Designing a minibinder for a Corynebacterium methyltransferase DNA-binding domain protein

The target is a methylated-DNA-[protein]-cysteine S-methyltransferase DNA binding domain-containing protein from Corynebacterium.

Target sequence: MVESLELSDATERVLQACERIPSGCVASYGEVGVQAGLGARQVGRIMREHGHLVCWWRVVRADGSSAVADRARAHWDEEGIAHDGERVDMRAHRFEWDG

Starting binder: PKTLLRRVLDGEIRTSEEMRRVVREATRAERREALMMIDDYLAFFRRRGGKSEGERRVDRILRRVALYLEDAL

Here is the predicted structure of the unmutated complex.
Amino acid sequence: MVESLELSDATERVLQACERIPSGCVASYGEVGVQAGLGARQVGRIMREHGHLVCWWRVVRADGSSAVADRARAHWDEEGIAHDGERVDMRAHRFEWDG
Amino acid sequence: PKTLLRRVLDGEIRTSEEMRRVVREATRAERREALMMIDDYLAFFRRRGGKSEGERRVDRILRRVALYLEDAL
């Protein structure tokens, strides 16, 4: 029998929220948290553990900064996400969730 | 929608033939994204402490998928 990686309901909700963010857009951990029914810190823990399963570079802090900016920069450049090397331009790239 | 890596890791793509088909059907941009994400995983995410048996299986699948993606470019 093939053993799949089992993910909690909370993890699944976070990953599904992240999957809604299209190329060229970003969202904050808090915004993902609203979609997943979780606080920003819990989203951050989930992203550290399971972020490799989604386009993790599209989730940043509210001010556009990222603890992993050094890894994210190539992805930001590929998608045309404006940044200064440390912070994404949130005004230009923030994803509009539902109305 | 789910990334290719997410689909593989969720068990939606199980056999080598299924892996090849999904890679063949992916656009060039999707293939590049998947390769970048596998590289991030291998270089960055998998460095956490000891690995479970499930995690070692995931590593093997991702290395195989990377080979198919490189072949497809």

All structures and outcomes here are computed predictions, not laboratory measurements.

1. Q: Binder loop residue R14 grazes target V2, while D40, in helix 3, rests against target W56 and hydrogen-bonds to H75. What do R14E and D40S do? A: Predicted binding is far weaker, and the starting design remains the current lead. No reliable binding pose emerges. Serine may be too short to replace aspartate, though the charge reversal at 14 could also contribute.

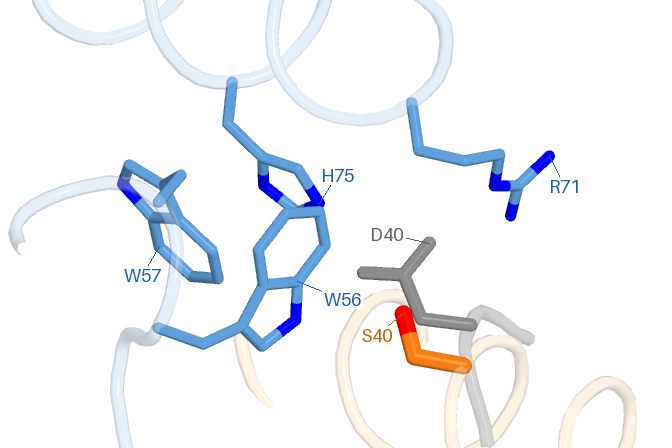
D40S overlaid on the earlier pose near target W56, R71 and H75, with the old side chain gray, the new one orange and target residues blue. In every panel, a dashed line is a polar contact in that particular model; the text follows the consensus of the predictions, so the two can differ.

2. Q: In binder helix 1, R6 forms salt bridges with target E12 and E19 and lies against L15 and L53. How does R6N fare? A: It is predicted to be very harmful and is dropped. The model cannot place the binder with confidence. Short, neutral asparagine probably replaces neither arginine's charge nor its long packing surface.

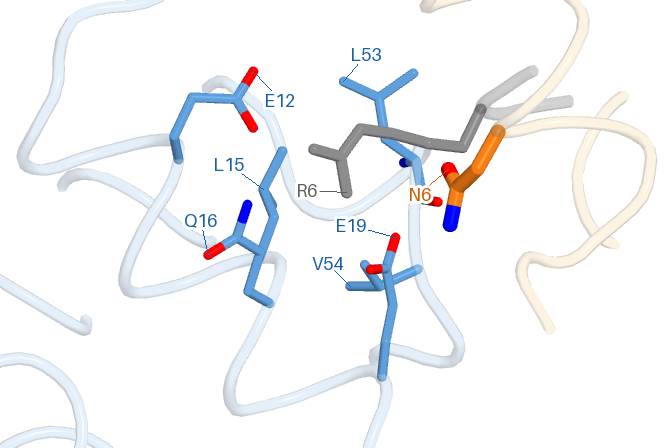
R6N overlaid on the earlier pose, with target E12, L15, E19 and L53.

3. Q: Binder M37, in helix 3, contacts target V54 and W57, and R57, in helix 4, contacts target V2. What follows from M37W with R57M? A: The modelled interaction gets much weaker, so the lead stands. The pose is uncertain. A rigid tryptophan may not fit where flexible methionine does, but neither change is tested alone.

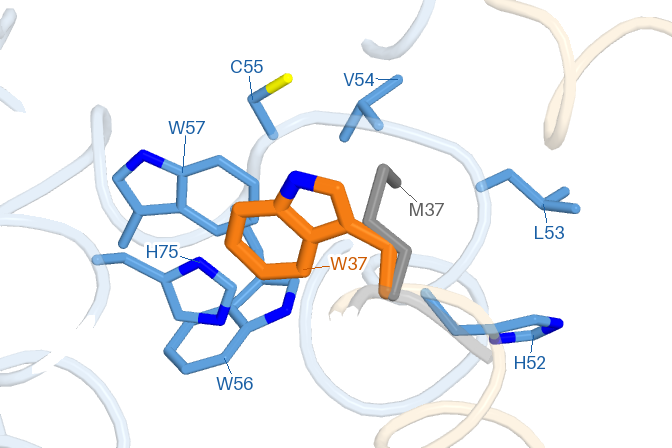
M37W overlaid on the earlier pose, with target V54, W56 and W57.

4. Q: In binder helix 3, D39 has no lasting target contact and Y41 leans on target H52. What about D39A with Y41I? A: This variant is expected to be a much weaker binder and is set aside. It has no dependable pose. Isoleucine lacks a flat ring to lay against histidine, which is one possible cause.

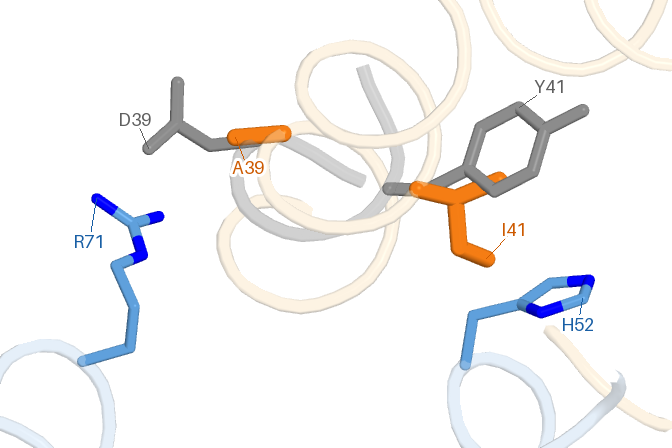
Y41I and D39A overlaid on the earlier pose, with target H52 and R71.

5. Q: Binder D10, in helix 1, brushes target S4. What if D10P accompanies Y41I, at the contact with target H52? A: Predicted binding is far weaker, without a convincing pose, and the lead is unchanged. Y41I is common to both rounds and so is suspect, but proline could independently disrupt the helix.

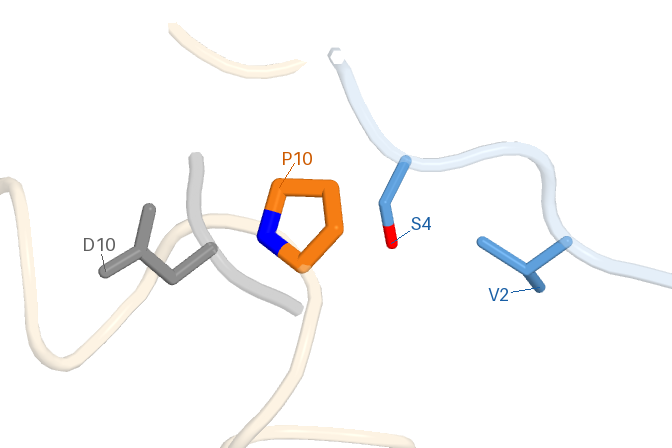
D10P overlaid on the earlier pose, with target V2 and S4.

6. Q: Binder loop residue K2 skims target E19, and M36, in helix 3, sits against target A74 and H75. What do K2R and M36R bring? A: The pair is predicted to be helpful, and both enter the current lead. R2 still only skims E19. R36 keeps methionine's packing and adds a salt bridge to target E78, the likely benefit, although the changes are not separated. Binder R32 and E33 lose their bridges to target E78 and R58.

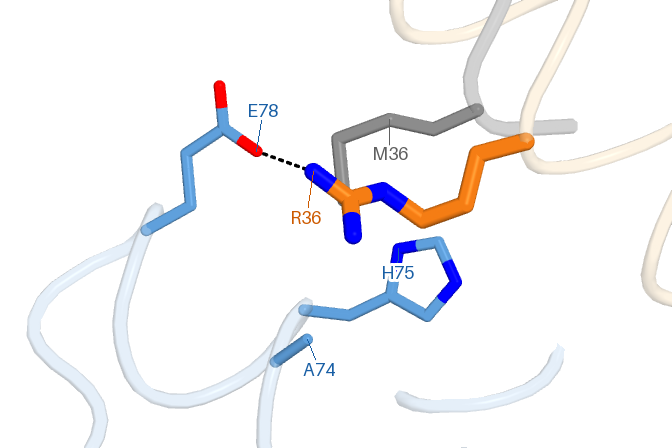
M36R with target A74, H75 and E78.

7. Q: Binder R36 now touches target A74, H75 and E78, while binder R57 has no persistent contact. How do R36Y and R57E perform? A: The modelled interaction gets far weaker, and neither is kept. No pose is trustworthy. Tyrosine cannot form the E78 bridge and may fit less easily than methionine or arginine, though R57E could share the blame.

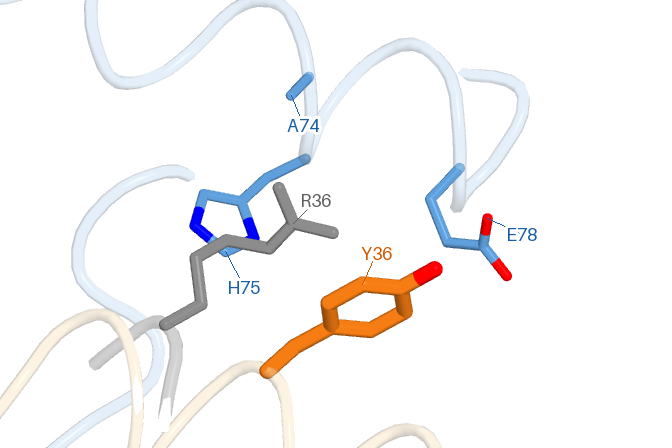
R36Y with target A74, H75 and E78.

8. Q: Binder R14 grazes target M1 and V2, and D40 now bridges to target R71 besides contacting W56 and H75. What happens with R14K and D40M? A: They are predicted to be very harmful, leaving the lead as it is. The binder's placement becomes unreliable. R14K preserves charge, so the likelier cause is the loss of the polar contacts at 40.

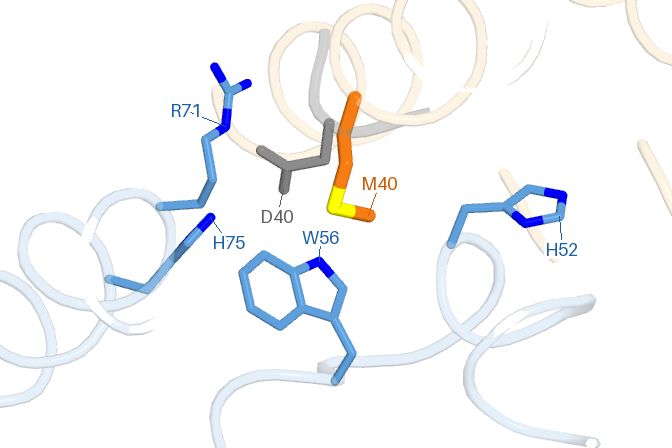
D40M overlaid on the earlier pose, with target W56, R71 and H75.

9. Q: Binder E33, in helix 3, lies against target W57, near the similarly charged E79. What does E33R do? A: Predicted binding is stronger, and R33 joins the current lead. It still meets W57 but has its own like-charged neighbour, target R58, so local charge does not clearly explain the gain. New contacts elsewhere may contribute, including a bridge from binder R2 to target E12.

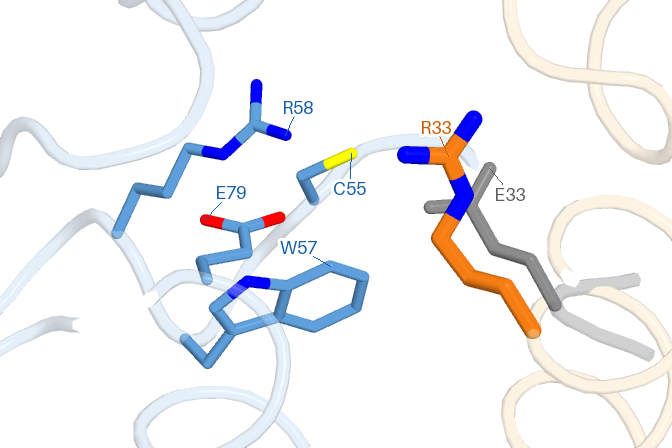
E33R with target W57, R58 and E79.

10. Q: Binder L9, in helix 1, contacts target L5 and L53 and makes a backbone-to-backbone hydrogen bond with that L5. Binder A34, in helix 3, has no regular contact. What about L9H with A34S? A: The result is expected to be a much stronger binder and becomes the current lead. H9 hydrogen-bonds to the backbone of target L5 and packs against target L5, L7 and L53. Binder L5 also gains target H52 and L53. S34 makes no stable contact, so histidine's blend of bulk and polarity is the more plausible, though unproven, cause.

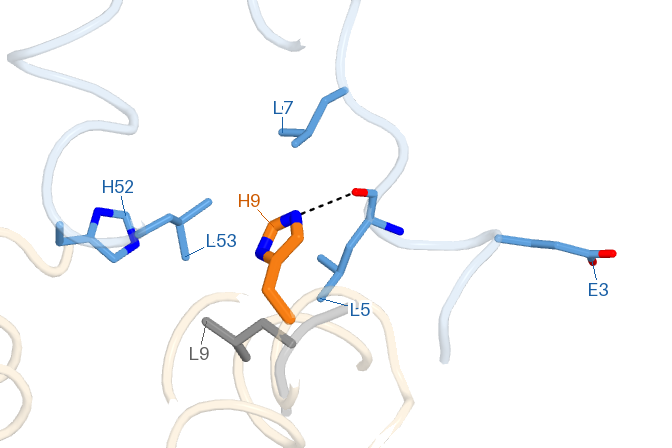
L9H with target L5, L7 and L53.

11. Q: In binder helix 1, L5 nestles against target H52 and L53, while D10 has no consistent partner. How do L5H and D10E fare? A: Predicted binding is far weaker, so both are discarded. H5 keeps L53 but trades packing on H52 for a hydrogen bond to its backbone, and E10 approaches target E12. Poorer packing, charge repulsion or both may be responsible.

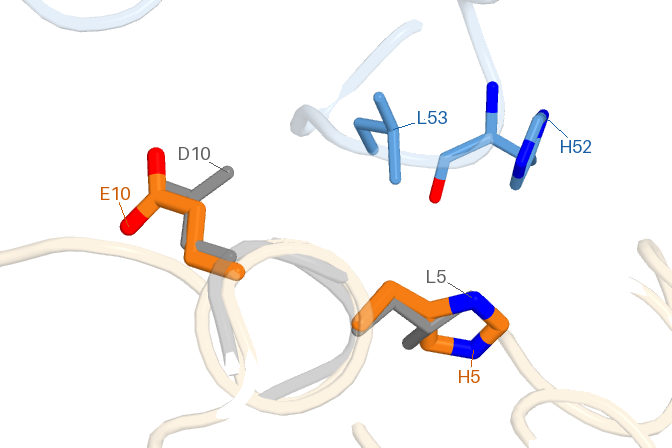
L5H and D10E, with target H52 and L53.

12. Q: Neither binder E25, in helix 2, nor loop residue S52 steadily touches the target. What comes of E25R and S52V? A: The modelled interaction gets stronger, and both pass into the current lead. R25 still has no steady partner and V52 merely brushes target S4. Binder T3 gains packing with target L53, while binder M37 loses target V54. These small shifts do not explain the gain well.

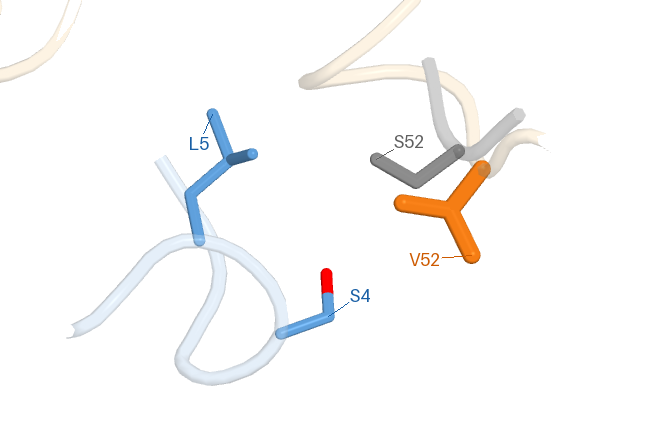
S52V with target S4 and L5.

13. Q: Binder R2 bridges to target E12, and D40 engages target W56, R71 and H75. What is the effect of R2K with D40Y? A: The pair is predicted to be very harmful and is not adopted. No credible pose remains. Lysine keeps the charge at 2, so bulky, neutral tyrosine in aspartate's place is the stronger suspect.

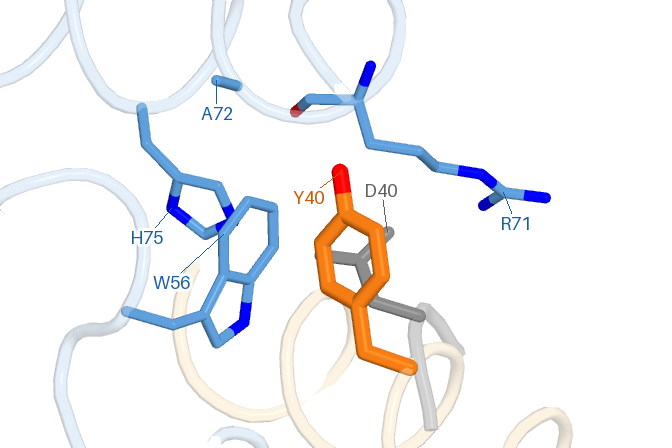
D40Y overlaid on the earlier pose, with target W56, R71 and H75.

14. Q: Binder R6 pairs with target E12 and E19 and rests on L15 and L53. How does R6Q compare? A: It is expected to be a far weaker binder, and the lead keeps arginine. The pose is again uncertain. Glutamine is longer than asparagine but equally neutral, suggesting that this acidic site needs positive charge, arginine's full reach, or both.

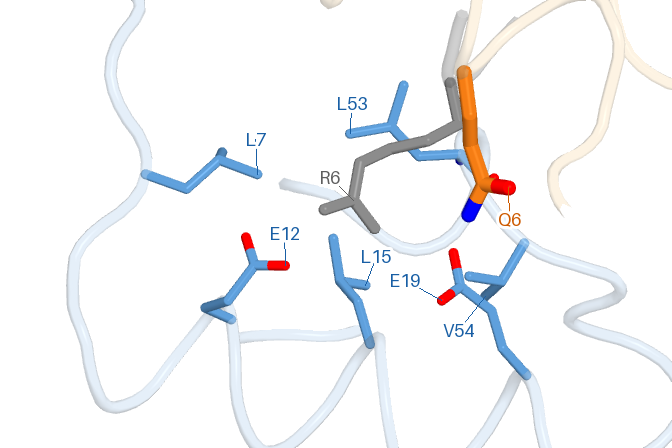
R6Q overlaid on the earlier pose, with target E12, L15, E19 and L53.

15. Q: Binder H9 contacts target L5, L7 and L53, and A43, in helix 3, grazes target R71. What do H9D and A43G do? A: The modelled interaction gets much weaker, and the lead holds. The binder shifts, and neither new residue keeps a stable contact. A small, charged aspartate probably suits the leucine patch poorly, and glycine may loosen helix 3.

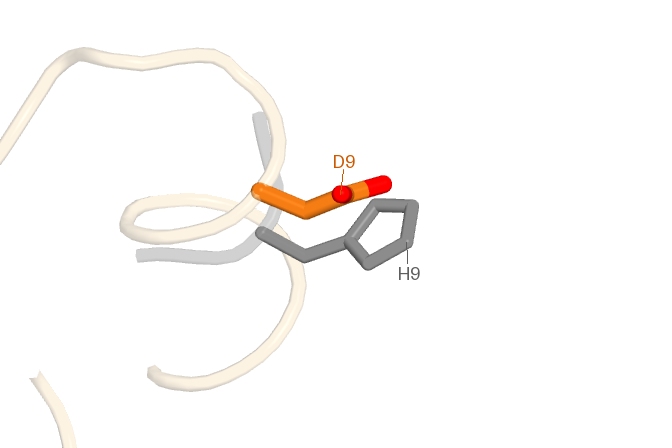
H9D with the old binder overlaid on the new pose, and no target residue near enough to draw.

16. Q: Binder D40 packs against target W56, bridges to R71 and hydrogen-bonds to H75. What does D40N alone do? A: Predicted binding is far weaker, with no reliable pose, so aspartate stays. Asparagine has nearly the same shape, which points to the charged carboxylate as the key feature. That also fits the serine, methionine and tyrosine variants.

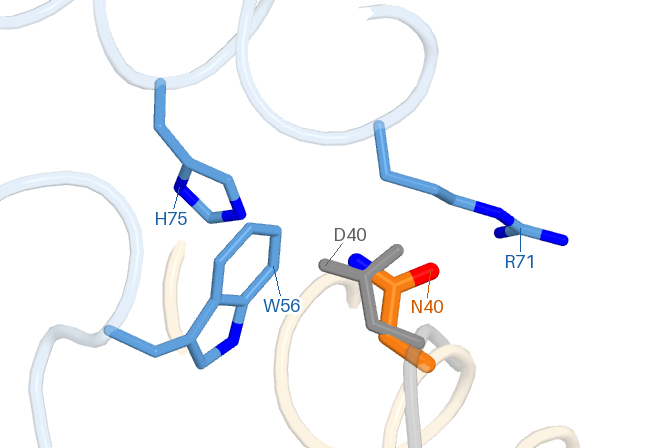
D40N overlaid on the earlier pose, with target W56, R71 and H75.

17. Q: Binder R33 lies on target W57 near R58, and A43 lightly touches target R71. What about R33K with A43E? A: The pair is predicted to be harmful and is left out. K33 keeps the same neighbours and E43 gains a salt bridge to R71, so the contacts do not explain the decline. Lysine may simply cover the tryptophan less well than arginine.

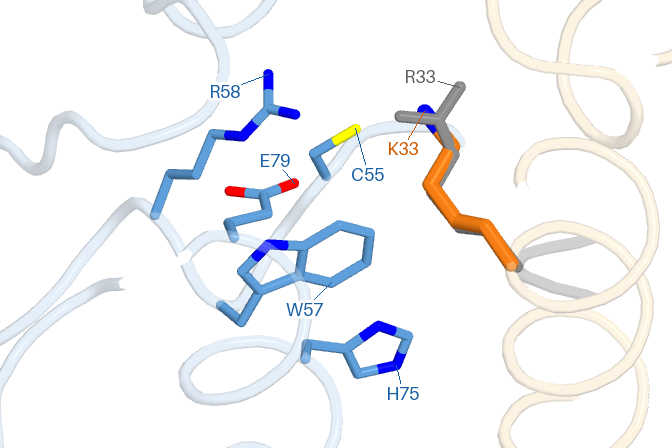
R33K with target W57 and R58.

18. Q: Binder H9 sits among target L5, L7 and L53, and loop residue F44 contacts target V68 and R71. How do H9S and F44W fare? A: Predicted binding is much weaker, and the lead is retained. S9 keeps only a backbone hydrogen bond to target L5. W44 adds target W56 to its contacts, but binder D40 loses its bridge to R71. Lost packing at 9 would fit the H9D result, though the larger ring at 44 may also interfere.

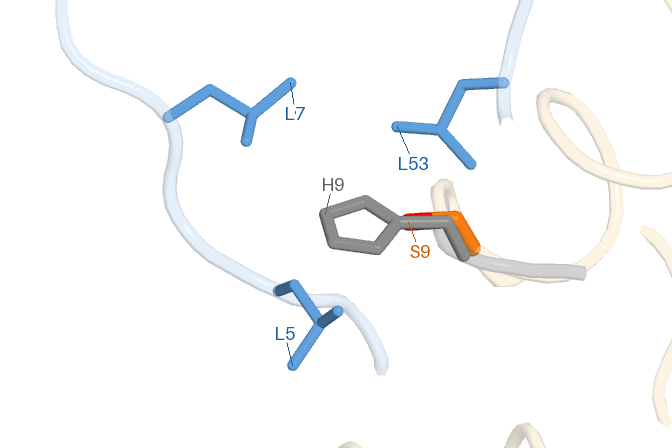
H9S with target L5, L7 and L53.

The best design overall comes from round 12 and carries K2R, L9H, E25R, E33R, A34S, M36R and S52V. Its interface is modelled with confidence, and its predicted binding is far stronger than the starting design's.

Final binder: PRTLLRRVHDGEIRTSEEMRRVVRRATRAERRRSLRMIDDYLAFFRRRGGKVEGERRVDRILRRVALYLEDAL

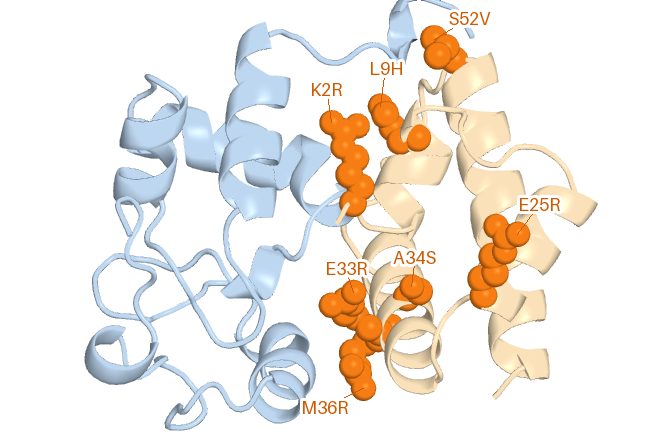
The final complex, with the target pale blue, the binder pale orange and side chains that differ from the start as orange spheres.

The predictions favor a binder anchored by complementary charges, most clearly arginine at 6 for target E12 and E19, and aspartate at 40 for target R71 and H75. They also favor arginine at 33 against target W57. Paired changes lend less direct support to arginine at 36 for target E78, histidine at 9 for the target's leucine patch, and leucine at 5 for target H52 and L53. Binder M37, Y41, F44 and F45 supply nonpolar and aromatic packing against target W57, H52, V68 and W56, although none is tested alone. The predictions argue against neutral replacements at 6 or 40 and, more tentatively, small residues at 9, bulky rings at 36 or 37, and isoleucine at 41.